# Swapping side chains on a nanobody against turtle homolog B

The starting design was a nanobody set against the strands and an adjoining loop of an Ig-like domain from human Protein turtle homolog B. Every structure and outcome described here was computed, and none was measured.

Target sequence: PYFTVLPGWEYRQEAGRELLIPCAAAGDPFPVITWRKVGKPSRSKHSALPSGSLQFRALSKEDHGEWECVATNVVTSITASTHLT

Starting nanobody: QVQLVESGGGLVQPGGSLRLSCAASGIIFSLYPSGWYRQAPGKQRELVARSSPEGRTIYADSVKGRFTISRDNDKSTVYLQMNSLKPEDTAVYYCNISPLRVSDPINGDSWGQGTQVTVSS

Backbone model:
Amino acid sequence: PYFTVLPGWEYRQEAGRELLIPCAAAGDPFPVITWRKVGKPSRSKHSALPSGSLQFRALSKEDHGEWECVATNVVTSITASTHLT
Amino acid sequence: QVQLVESGGGLVQPGGSLRLSCAASGIIFSLYPSGWYRQAPGKQRELVARSSPEGRTIYADSVKGRFTISRDNDKSTVYLQMNSLKPEDTAVYYCNISPLRVSDPINGDSWGQGTQVTVSS
């Protein structure tokens, strides 16, 4: 797979605010995009949209940290990292 | 072909120091964010430090004040200076670089193979 839209390297946003982090990928076979928080998991609700983007409707302090967009097909996985401050 | 090669790991006593190096080839290193991550057996990989091209740094809380990320753009190398090492710092340490745009020579994160750091008395 390969990314067609990359997340920015860092996002700065206050708790309680909304945030959308873009990510999209293509490939043969077509990849599935998932998001993971690196290290300590977050208990807040976050959503991976059909587009591949990660949506936070209201940020929590637990959401701050390192996040990875992971594009995976049967052949391989690739990642693109971003940091939420 | 982008290649990242970590070095500088080893065995050290608690309270000791090590300096890890990550040499990049096949890319203009100074244009991209870089970072150090670590993974201990049975645990998920965690962030240790990140550095932006502009020099902004981010550290995990567990290493603040003890570890310092730096870069030498002329040598295409990122460093991690580790002081006051503790047994809980034992892990395989990985460096990476990340793309900023889809037109960059790298499309996703590029990772090194890792270097073992062991802190034991």

Residues are numbered sequentially along each chain, without an antibody numbering scheme. The binder's P33 in CDR1 and R50, S52, R56 and I58 in CDR2 gathered around target W9. Binder R50, R56 and framework R45 formed salt bridges with target E66, E10 and E68 respectively, while framework Y37 and L47 also met E66. CDR3 lay along target Y2 to L6 and, through its D109, against target T79 to S81.

Each variant was made from and compared with the working design, meaning the best one up to that point.

## S98R

Swapping S98 in CDR3 for arginine made predicted binding stronger. The serine had only grazed target S81. The arginine hydrogen-bonded to the backbone of target P7, G8 and S81 and rested against W9, with some contacts shifting elsewhere. Its long, donor-rich side chain probably suited the job of bridging loop and strand. S98R entered the working design.

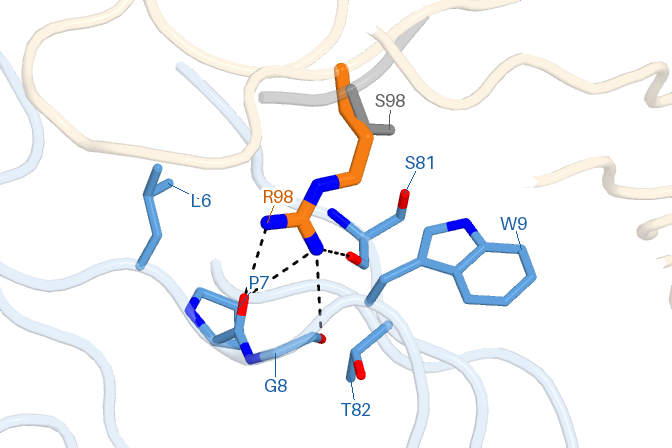
S98R near target L6 to W9, S81 and T82, with the old side chain gray, the new one orange and target residues blue. These views use one predicted model apiece and draw its polar contacts as dashes; only those that persist from model to model count as bonds in the text.

## R50E

R50E, in CDR2, gave a far poorer predicted binder. The arginine had formed a salt bridge with target E66, hydrogen-bonded to the W9 backbone and touched H83. The variant could not be placed reliably, plausibly because attraction to E66 had become repulsion.

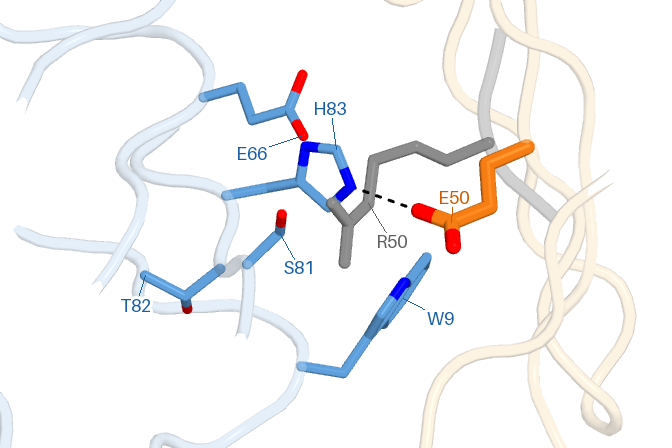
R50E with target W9, E66 and S81 to H83.

## R56K

With R56K in CDR2, predicted binding was essentially unchanged. Lysine stayed against target W9, losing both the salt bridge to target E10 and an unfavorable closeness to target R12. Those effects may have cancelled, and the working design kept arginine.

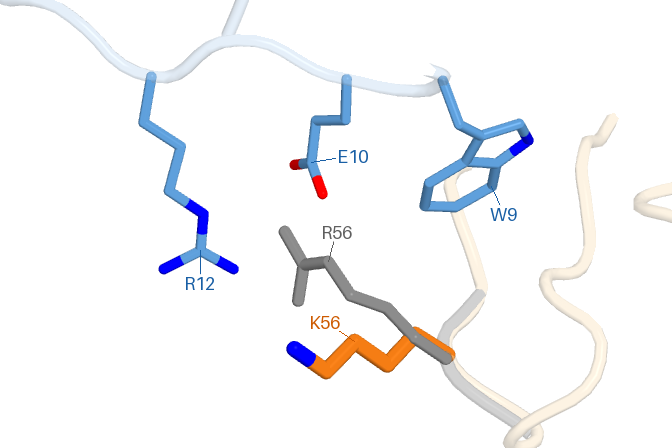
R56K beside target W9, E10 and R12.

## P99D

Predicted binding was much weaker after the CDR3 swap P99D. Proline had rested against target L6, and aspartate yielded no dependable pose. A charge beside leucine, or the loss of proline's stiffness, could be responsible.

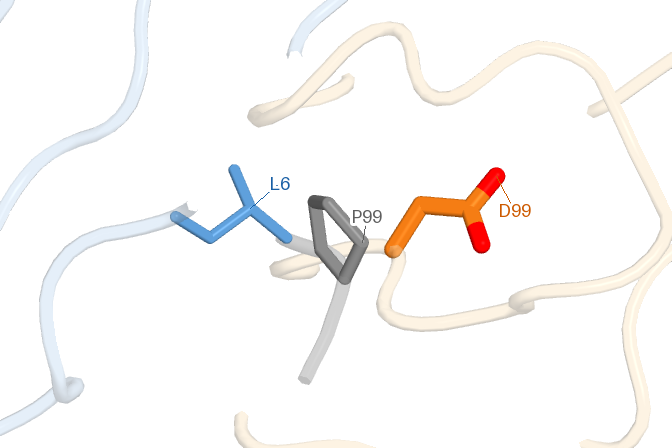
P99D next to target L6.

## S51T

S51T made no real difference to predicted binding and was not kept. Serine and threonine alike only brushed target W9, suggesting that this CDR2 side chain contributed little.

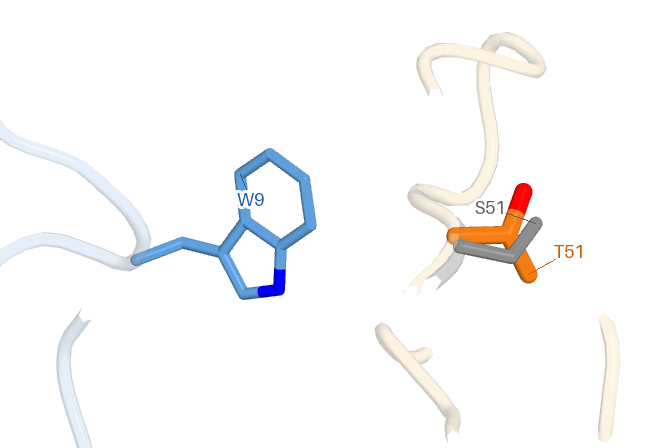
S51T with target W9.

## S52F

The CDR2 variant S52F was a poorer predicted binder. Phenylalanine touched target W9 as serine had, but binder R50 lost its hydrogen bond to W9 and its close fit against W9 and E66. The ring probably crowded this cluster, and gains elsewhere did not compensate.

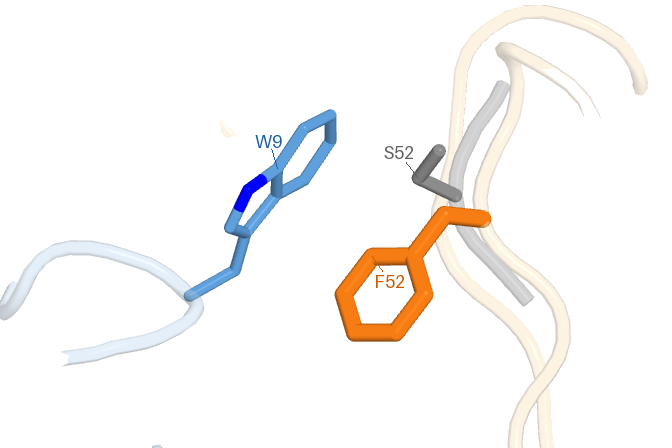
S52F with target W9.

## R98V

R98V weakened predicted binding sharply. No trustworthy pose emerged, and a short, nonpolar valine could not have supplied arginine's hydrogen bonds to the backbone of target P7, G8 and S81.

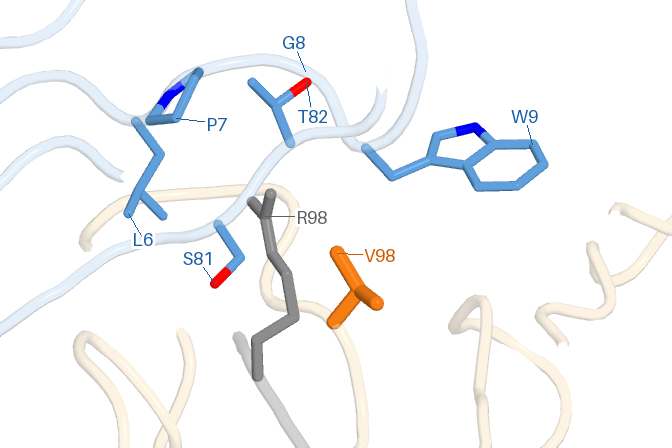
R98V with target L6 to W9, S81 and T82.

## S52E

Predicted binding was weaker with S52E. Glutamate kept the contact with target W9 but brought negative charge near target E10, while binder R50 and R56 lost their snug fit against W9. Both size and charge may have counted against it.

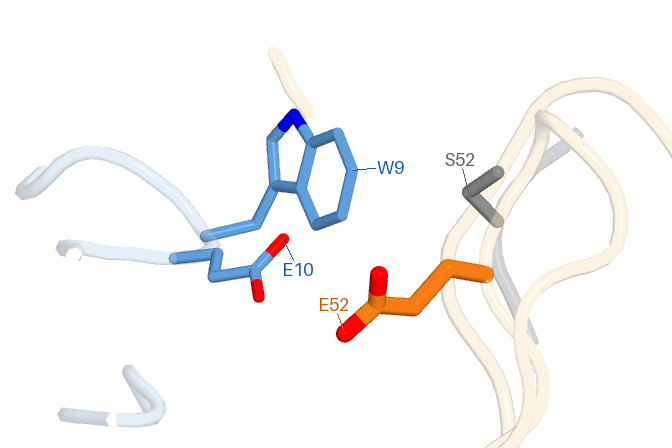
S52E beside target W9 and E10.

## R98P

R98P produced a poorer predicted binder. Proline only skimmed target W9 and S81, and the loss of arginine's hydrogen bonds was the likely cost. The contacts do not clearly explain why it fared less badly than valine.

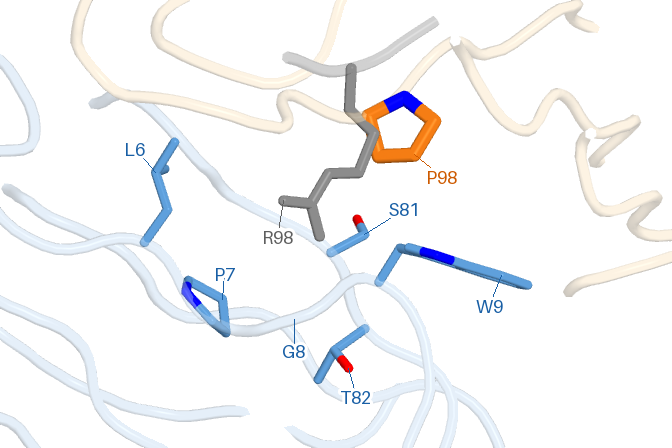
R98P with target L6 to W9, S81 and T82.

## N107M

The CDR3 swap N107M left predicted binding about level. Methionine gave up a hydrogen bond to the backbone of target P1 but still lay against Y2, so that bond seemed dispensable. Asparagine stayed in the working design.

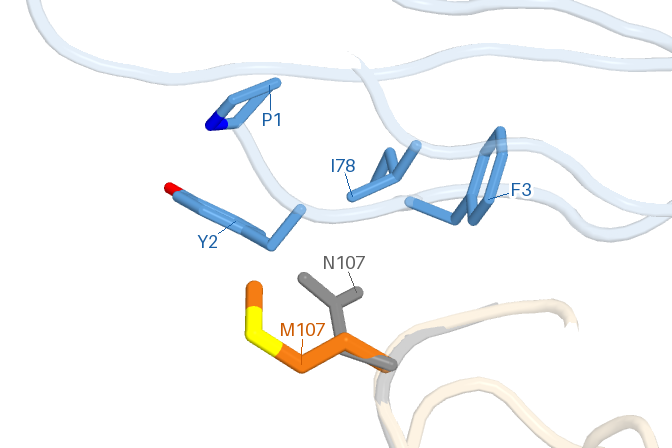
N107M among target P1, Y2, F3 and I78.

## R98D

The R98D variant was a much poorer predicted binder, with no reliable placement on the target. Arginine had donated hydrogen bonds to the target backbone, whereas a negatively charged aspartate would be expected to repel backbone carbonyl oxygens.

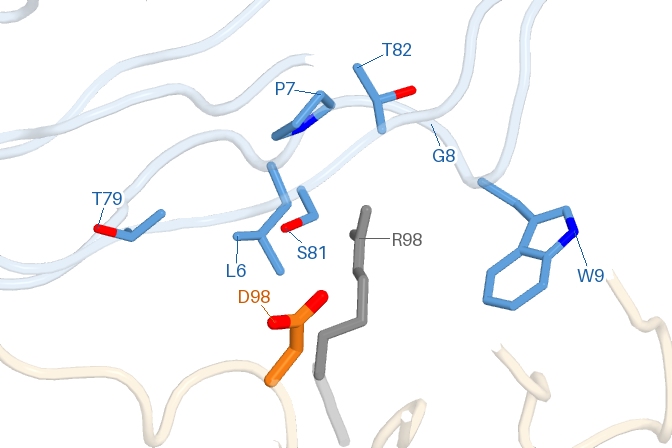
R98D with target L6 to W9, T79, S81 and T82.

## R98N

With R98N, predicted binding was far weaker, and the pose was again uncertain. Asparagine can donate hydrogen bonds, so arginine's link from target P7 and G8 to S81 probably also depended on its reach or positive charge.

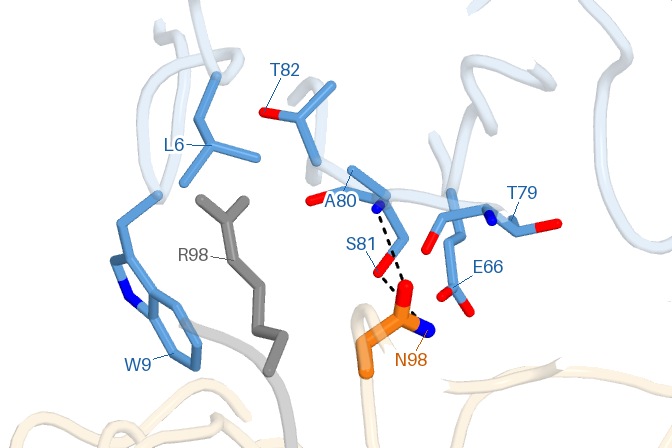
R98N with target L6, W9, E66 and T79 to T82.

## D109V

D109V, in CDR3, made predicted binding weaker. Aspartate had paired backbone to backbone with target T79 and made further hydrogen bonds along T79 to S81. Valine had only a glancing contact with target I78, suggesting that a polar side chain helped hold the loop against this strand.

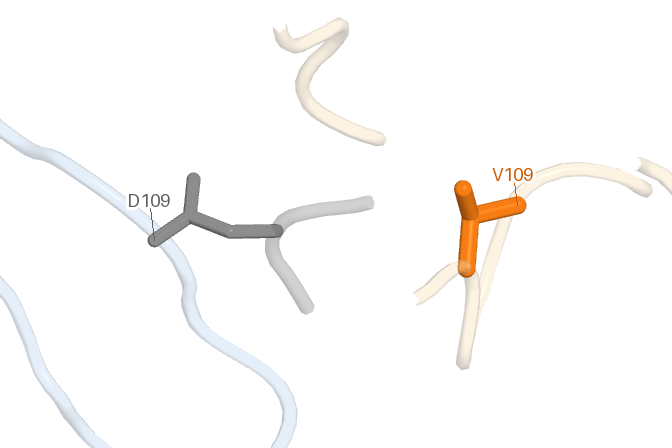
D109V, with the earlier binder superimposed on the variant's pose.

## S51Y

Predicted binding held roughly steady with S51Y. Serine's faint contact with target W9 disappeared, and tyrosine found no lasting partner on the target. Binder L100 gained contact with W9 as R56 and I58 lost it. The swap was not carried forward.

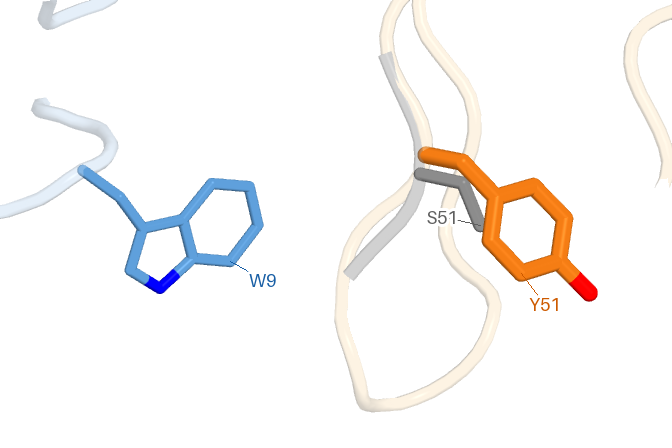
S51Y with target W9.

## D109N

D109N gave a better predicted binder. Asparagine kept the backbone pairing with target T79 and the hydrogen bonds to T79 and S81, though those to the A80 and S81 backbone were lost. It also removed a negative charge near target E68. Valine had removed that charge too, so the likely advantage was relieving repulsion while preserving the polar grip. D109N joined S98R in the working design.

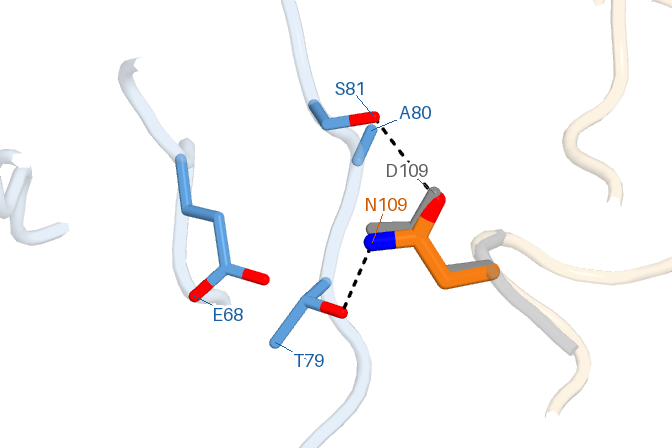
D109N with target E68 and T79 to S81.

## S52Y

Predicted binding became much weaker with S52Y. Tyrosine still met target W9, and binder P53 and L100 gained contact with it, but binder R50 lost its hold on W9 and its close fit against E66. Every larger residue tried at position 52 disturbed R50, which points to a shortage of room.

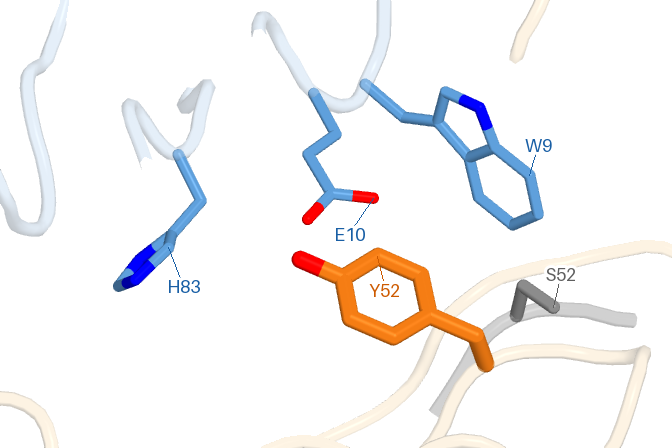
S52Y beside target W9, E10 and H83.

## P53V

The CDR2 swap P53V strengthened predicted binding and was kept. Neither proline nor valine touched the target consistently, so the contacts do not explain the gain. A change in the loop's shape or flexibility is one possibility.

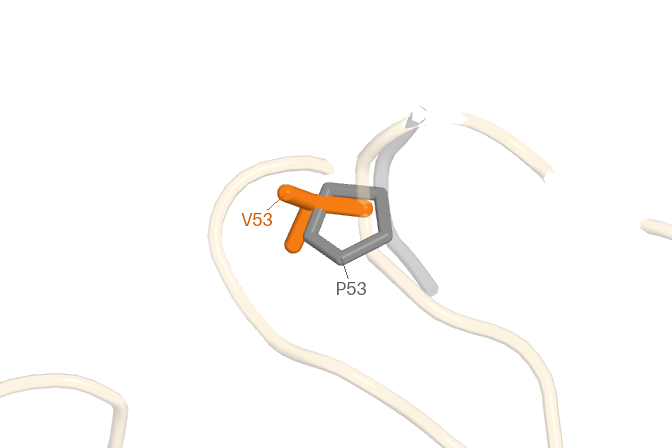
Close-up of the binder's P53V swap.

## The final design

The best design combined S98R, D109N and P53V. It was a far better predicted binder than the start, with a confidently modelled interface.

Final nanobody: QVQLVESGGGLVQPGGSLRLSCAASGIIFSLYPSGWYRQAPGKQRELVARSSVEGRTIYADSVKGRFTISRDNDKSTVYLQMNSLKPEDTAVYYCNIRPLRVSDPINGNSWGQGTQVTVSS

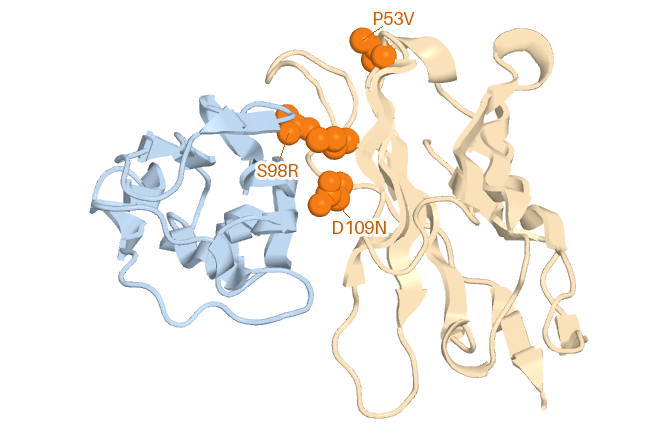
The final complex, with the target pale blue, the binder pale orange and the side chains that differ from the start as orange spheres.

## What this target wants from a binder

The predictions favor a binder that surrounds target W9 and hydrogen-bonds to the nearby backbone. Arginine at binder position 98 outdid every alternative tried. They also favor arginine at 50 facing target E66, proline at 99 against target L6, and a small serine at 52, although 50 and 99 were each tested only against an acidic replacement.

At binder position 109, neutral, polar asparagine best suited target T79 and S81. Valine was preferred to proline at 53, while 51, 56 and 107 tolerated the swaps tried. The predictions argue against bulk at 52, shorter side chains at 98, a nonpolar valine at 109, and negative charge near target E10, E66 or E68.